User: The target is a FAS1-like dehydratase domain-containing protein from Candidatus Lokiarchaeota archaeon.

Target sequence: MKMDPEEIKKNAEFLINRVSGMEIPGSVRFRCKYKHMVRFAKCFGIEDPKYVGPEESEIIACPAFANAFSAKLYVNMATISFEQDGKKRGFLLDYKKLLHAANEYDWEGCVKIKPGDVLTINGEIGNLWVNEKMRLFGEIFQTVKNQNGELVCKVKSIATIAPGGY

Starting binder sequence: DEEFLKDLLRALMRYLLAKVKTSKQADEAFDKVMKTAKKEGASKKTQKGVEKARKFFKQLLKKEGPENALSMLMFHL

The two are predicted to dock like this:
């Protein structure tokens, strides 16, 4: 059965108020292996020695390598539950109504990823809002640091859920 | 290592499918993904997963259009 428009409005208001600015619990750890970095670059057609070697100590990760680690945080989001009117719920009621935009990567002021680095990824939910058709939008931010606490990458994405999916 | 290959293939799908609008274009992209999977030594289970993704994406392309299809595919991978 389709959800009542008033229930949709209620759920949107609940999620906006409860979830905006929330830290995503847990961290993701990701080890950057030399062979993985090179394989990733080559699979994307990159042959520049800066990314593919042959000297392990002299390469850095190609920008596309961020796609290897940036989706892993979403598993942590799937484990979150909320209490609404005495009942447990997650973010989604119907996964078929979710759309997720491509990640935007921000490398400004960041150090490069080198072989052997161990990345720690933490996440935060930004603003939530609805449009006139009651599609729910949410910002998701990731901060990625290396083993020395240095900023490696910032990631932003926007997810949207059609009415009836939240 | 198999987990990394799945991450690699997932990223490659996102890249190659970004501008796909037709079933023929989808098959061309998935042929490249499968070629990479075989070259990189992906398990038979992982290769089957790529073929399941091809079938699912082509159904989504027909039902949901190209932008929605890619988003829905990536969510289920």
């Amino acid at each position: 059965m389709k959800m009542d428009p008033e229930e949709i409005k209620k759920n949107a208001e609940f999620l906006i108020n409860r979830v905006s600015g929330m830290e995503i619990p847990g961290s993701v750890r990701f080890r950057c292996k030399y062979k993985h970095m090179v394989r990733f670059a080559k699979c994307f057609g990159i042959e520049d020695p800066k990314y593919v070697g042959p000297e392990e100590s002299e390469i850095i990760a190609c920008p596309a390598f961020a796609n290897a680690f940036s989706a892993k945080l979403y598993v942590n989001m799937a484990t979150i539950s909320f209490e609404q009117d005495g009942k447990k719920r997650g973010f989604l009621l119907d996964y078929k109504k979710l759309l997720h935009a491509a990640n935007e990567y921000d490398w400004e002021g960041c150090v490069k990823i080198k072989p052997g680095d161990v990345l720690t990824i933490n996440g935060e939910i930004g603003n939530l809002w609805v449009n006139e058709k009651m599609r729910l939008f949410g910002e998701i931010f990731q901060t990625v640091k290396n083993q020395n606490g240095e900023l490696v990458c910032k990631v932003k994405s926007i997810a949207t859920i059609a009415p009836g999916g939240y | 290592d198999e987990e990394f290959l799945k991450d690699l293939l997932r990223a490659l799908m996102r890249y190659l499918l970004a501008k796909v609008k037709t079933s023929k274009q989808a098959d061309e992209a998935f042929d490249k993904v499968m070629k990479t999977a075989k070259k990189e030594g992906a398990s038979k289970k992982t290769q089957k997963g790529v073929e399941k993704a091809r079938k699912f994406f082509k159904q989504l392309l027909k039902k949901e259009g190209p932008e929605n299809a890619l988003s829905m595919l990536m969510f289920h991978l």

Model: All structures and outcomes here are computed predictions, untested by experiment.

User: Do the binder substitutions p.Glu3His and p.Phe4Asn weaken or strengthen its grip?

Model: They weaken the predicted grip, so the starting design remains the parent. In helix 1, Glu3 has no stable partner, while Phe4 rests against target His36, Phe40 and Phe65. The mutant cannot be placed reliably. Losing the aromatic ring is a plausible cause, although neither substitution is tested alone.

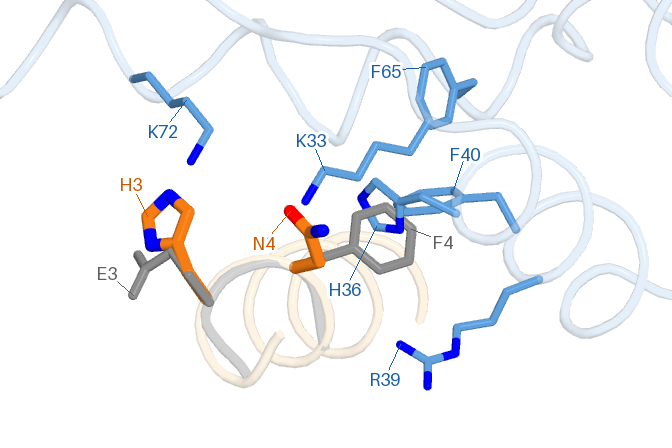
Binder p.Phe4Asn and p.Glu3His, with old side chains gray, new ones orange, and target residues including His36, Phe40 and Phe65 blue. In every panel, a dashed line is a polar contact in that particular model; a bond that most other predictions lack is treated as absent in the text.

User: True or false: relative to the parent, p.Phe75Leu would favor binding.

Model: False; predicted binding is about the same, and the parent stays. Phe75, in helix 4, touches target Leu92, Tyr95 and Leu98, whereas leucine reaches only Leu98. Binder His76 also loses target Tyr95, while binder Ala11 gains target Asn67. The large ring appears dispensable.

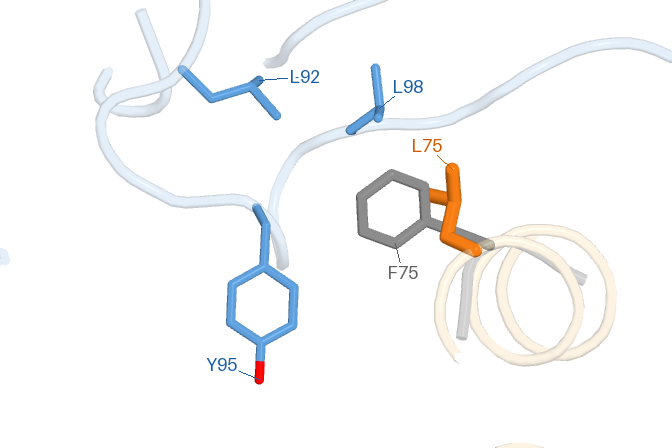
Binder p.Phe75Leu beside target Leu92, Tyr95 and Leu98.

User: Would p.Leu8Asn with p.His76Met be expected to raise or lower binding?

Model: Lower it, most likely, so neither is kept. In the parent, Leu8 of helix 1 meets target Phe40 and Cys43, and His76 of helix 4 meets target Tyr95. The mutant has no dependable binding position, perhaps because a polar amide suits the Phe40 patch poorly, though methionine may contribute.

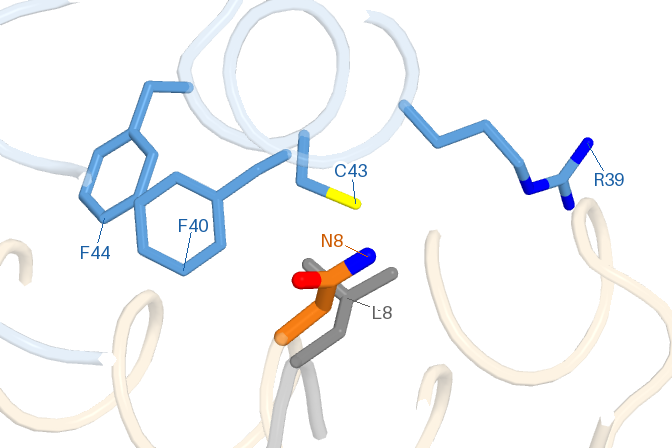
Binder p.Leu8Asn with target Arg39, Phe40, Cys43 and Phe44.

User: Do p.Ser71Met and p.Phe75Ala improve complementarity at the interface?

Model: No, modelled binding is essentially unchanged, and the parent stands. Ser71, in helix 4, touches target Leu99 and hydrogen bonds to the His100 backbone. Methionine lacks that bond but lies along target Leu99, His100 and Ala101. Ala75 touches only target Leu98 and Leu99, so the gains and losses may cancel.

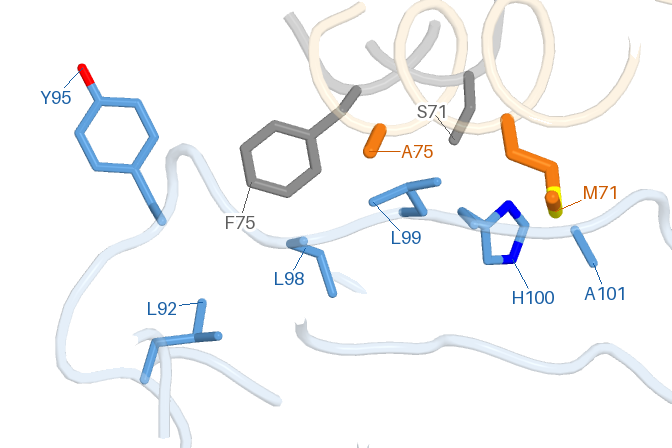
Binder p.Ser71Met and p.Phe75Ala with target Tyr95, Leu98, Leu99 and His100.

User: For the mutant with p.Glu40Arg and p.Phe75His, which way does binding move, if at all?

Model: Downward: predicted binding deteriorates, and both are dropped. Binder Glu40, in helix 2, forms a salt bridge with target Arg39, which another arginine would probably repel. Histidine also makes binder position 75 more polar beside target leucines. Either could explain why no convincing complex emerges.

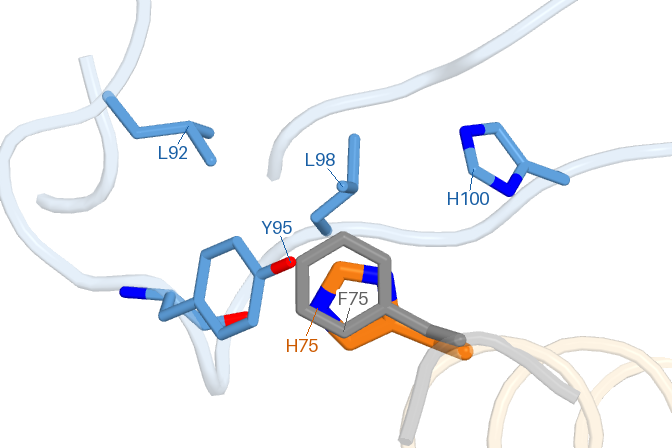
Binder p.Phe75His with target Leu92, Tyr95, Leu98 and His100.

User: Do p.Tyr15Arg and p.Asn68Ser weaken or strengthen the grip?

Model: They strengthen it in the prediction, and this mutant becomes the parent. In helix 1, Arg15 keeps tyrosine's contact with target Phe44 and adds a hydrogen bond to its backbone. In helix 4, Ser68 only grazes target Leu99, which asparagine lies against. Binder Phe4 and Ala11 also gain target Phe30 and Asn67, respectively. The new hydrogen bond may help, but the credit belongs to the pair.

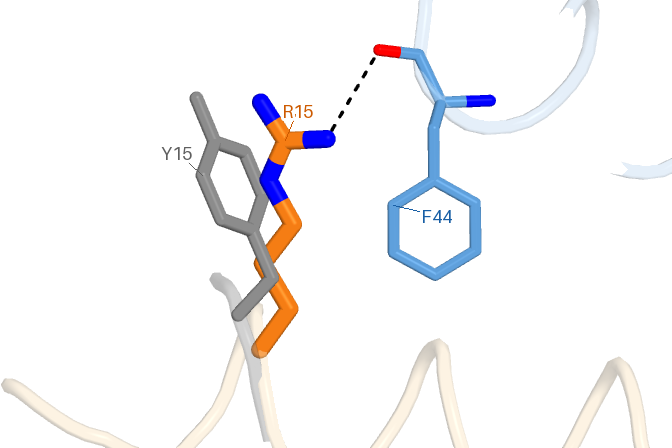
Binder p.Tyr15Arg beside target Phe44.

User: True or false: p.Glu3Asp would favor binding over the new parent.

Model: False; computed binding hardly moves, so Glu3 stays. In this parent it forms a salt bridge with target Lys72, while the shorter aspartate finds no lasting partner. That bridge seems to contribute little.

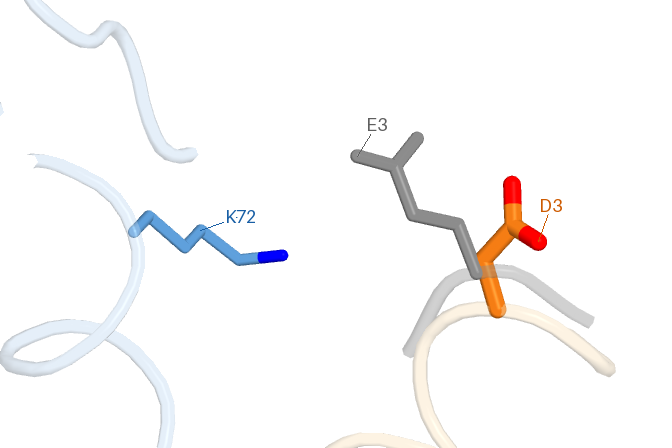
Binder p.Glu3Asp with target Lys72.

User: Should we expect p.Phe4Trp with p.Ser71Ala to raise or lower binding?

Model: Lower it, by the prediction, so the parent is retained. Its Phe4 nestles among target Phe30, His36, Phe40 and Phe65, where tryptophan may be too bulky. Alanine removes the hydroxyl that bonds to the backbone of target His100. The mutant's placement is uncertain, and the two effects cannot be separated.

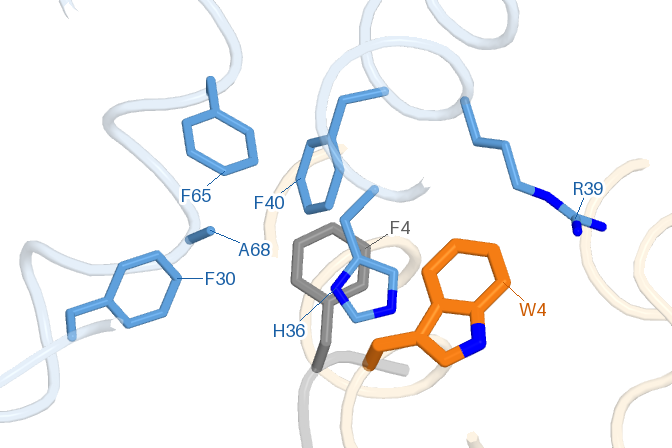
Binder p.Phe4Trp among target Phe30, His36, Phe40 and Phe65.

User: Do p.Asp7Gly and p.Glu67Asn make the surfaces more complementary?

Model: No, predicted binding worsens, and neither carries forward. Binder Asp7 touches target Ala68 and pairs with Lys72, while binder Glu67, in helix 4, just brushes target Leu99. The mutant gives no trustworthy arrangement to inspect, but glycine cannot form the salt bridge and may loosen helix 1.

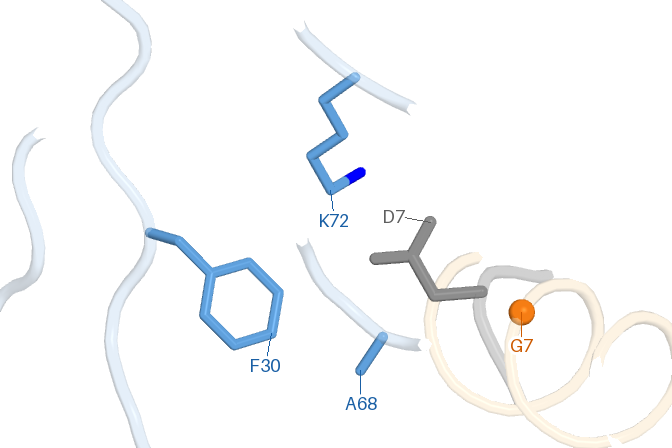
Binder p.Asp7Gly with target Phe30, Ala68 and Lys72.

User: For p.Arg15Phe with p.Thr36Ile, indicate the direction of any change in binding.

Model: No clear change is predicted, so the parent stays. Phe15 still touches target Phe44, without arginine's hydrogen bond. In helix 2, Ile36 meets target Cys43 just as threonine does. Either that bond matters little or the more hydrophobic side chains compensate.

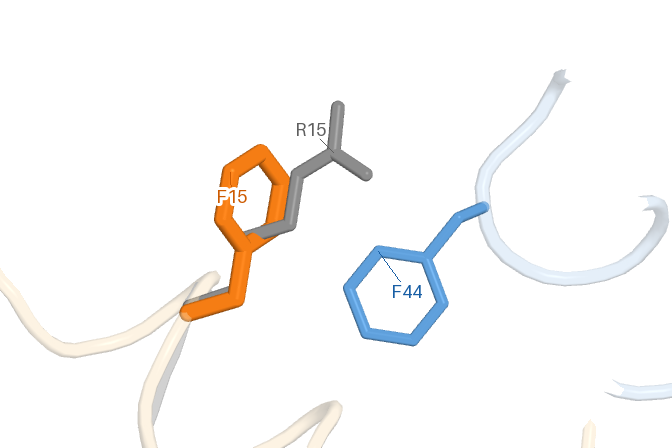
Binder p.Arg15Phe beside target Phe44.

User: Do p.Leu8Phe and p.Ala11Glu loosen or tighten the grip?

Model: They loosen the predicted grip greatly, and both are discarded. In the parent's helix 1, Leu8 contacts target Arg39, Phe40 and Cys43, and Ala11 contacts target Phe40, Phe44 and Asn67. The mutant does not settle reliably on the target. Extra bulk and a buried charge probably suit this largely hydrophobic patch poorly.

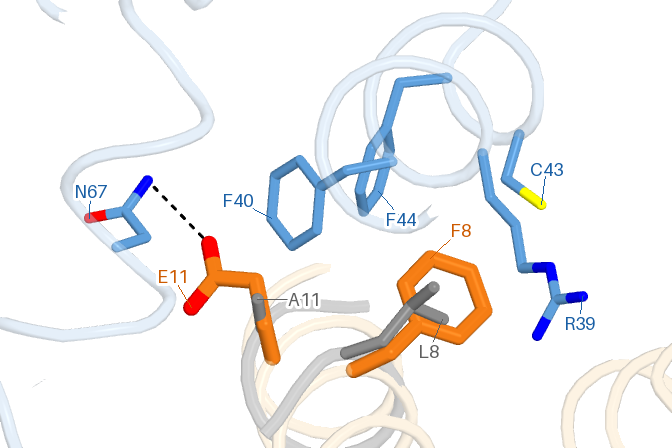
Binder p.Ala11Glu and p.Leu8Phe with target Phe40, Cys43, Phe44 and Asn67.

User: True or false: p.Met72Arg with p.Met74Phe would favor binding.

Model: True, as modelled, and this mutant is the new parent. In helix 4, Arg72 keeps methionine's contact with target Lys96 and adds Tyr95, perhaps because its long side chain can lie against the ring. Binder position 74 has no consistent target contact before or after, though phenylalanine could act indirectly. Neither substitution can be credited alone.

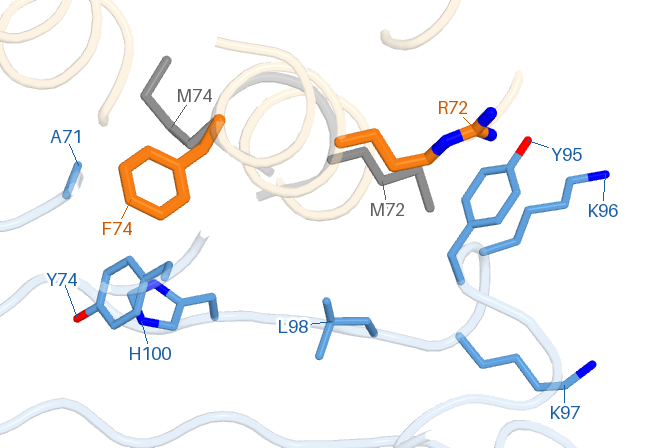
Binder p.Met72Arg and p.Met74Phe with target residues including Tyr95 and Lys96.

User: Would p.Leu12Phe be expected to raise or lower binding relative to that parent?

Model: Lower it, most likely, so Leu12 remains. Both side chains reach target Phe44 from helix 1, but in the mutant, neighboring Ala11 loses its own contact with Phe44. The ring may keep the helix from seating closely.

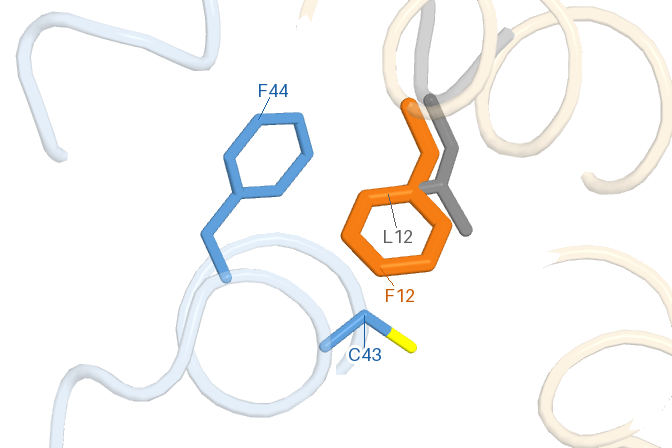
Binder p.Leu12Phe beside target Cys43 and Phe44.

User: Does p.Leu8Ala improve complementarity?

Model: Yes, predicted binding improves greatly, and this mutant becomes the parent. Leu8 touches target Phe40 and Cys43, and the smaller alanine touches both plus Arg39. Binder Phe4 leaves target Phe40 and gains Lys33, Lys35 and Arg39, while binder Asp1 loses its bonds to target Lys35 and His36. A small nonpolar residue may let helix 1 sit more snugly, which fits the poorer mutants containing asparagine or phenylalanine here.

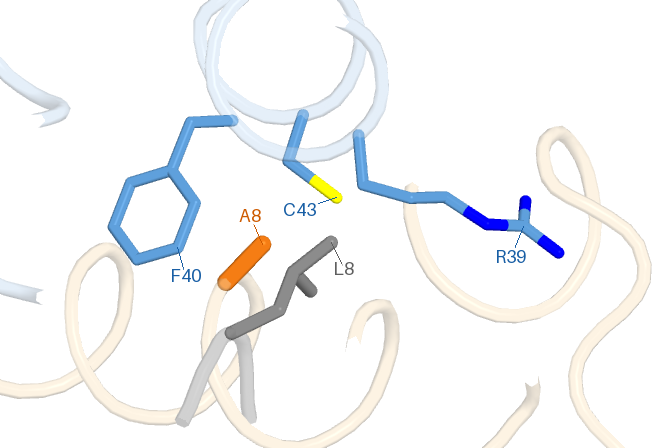
Binder p.Leu8Ala with target Arg39, Phe40 and Cys43.

User: For p.Ala11Phe, what is the direction of any change in binding?

Model: Sharply downward in the prediction, so Ala11 stays. Phenylalanine keeps target Phe40 and Asn67 but trades Phe44 for Ala71. Binder Asp1 loses a salt bridge to target Arg39, and binder Phe4 loses target Lys35 and Arg39. The ring probably displaces helix 1, outweighing a new hydrogen bond from binder Arg14 to the backbone of target Ala101.

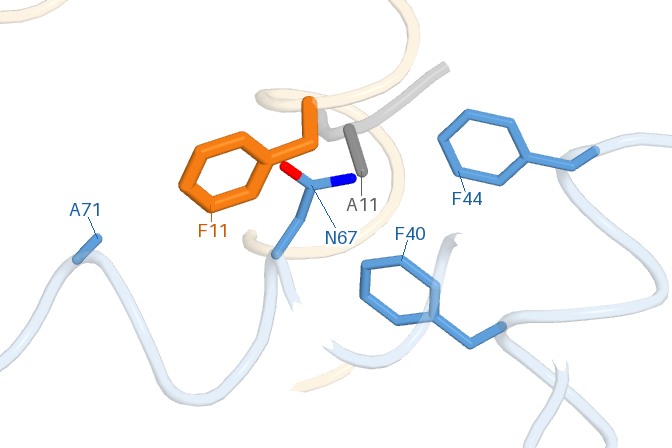
Binder p.Ala11Phe with target Phe40, Phe44, Asn67 and Ala71.

User: Which design is best overall?

Model: The one carrying p.Leu8Ala, p.Tyr15Arg, p.Asn68Ser, p.Met72Arg and p.Met74Phe. Its interface is modelled with confidence, and it is predicted to bind far better than the start.

Final sequence: DEEFLKDALRALMRRLLAKVKTSKQADEAFDKVMKTAKKEGASKKTQKGVEKARKFFKQLLKKEGPESALSRLFFHL

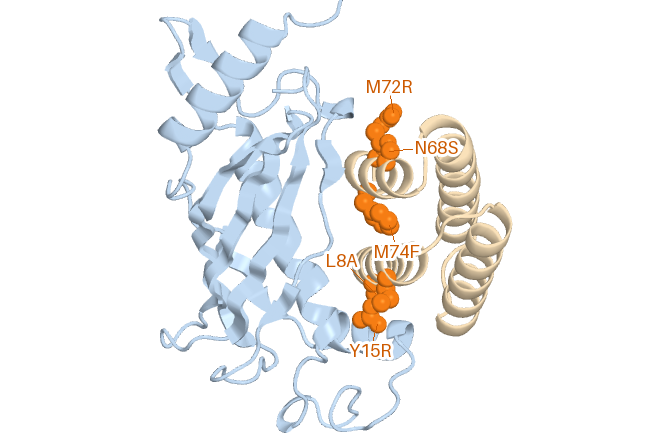
The whole final complex, with the target pale blue, the binder pale orange, and side chains that differ from the start as orange spheres.

User: What does this target want from a binder?

Model: The predictions favor a helix fitted closely against target Arg39, Phe40, Cys43 and Phe44. The clearest evidence supports alanine at binder positions 8 and 11, and leucine over phenylalanine at 12. Paired substitutions suggest, less firmly, keeping aromatic Phe4 and acidic Asp7 and Glu40, the last facing target Arg39.

Helix 4 covers a second patch, from target Tyr95 to His100, and seems more tolerant: binder position 75 accepts leucine, or alanine alongside Met71. Long arginine side chains at binder positions 15 and 72 each belong to a favored pair.

The predictions argue against bulk at binder positions 11 and 12, and probably against large or polar residues at 8, charge at 11, glycine at 7 and a positive charge at 40.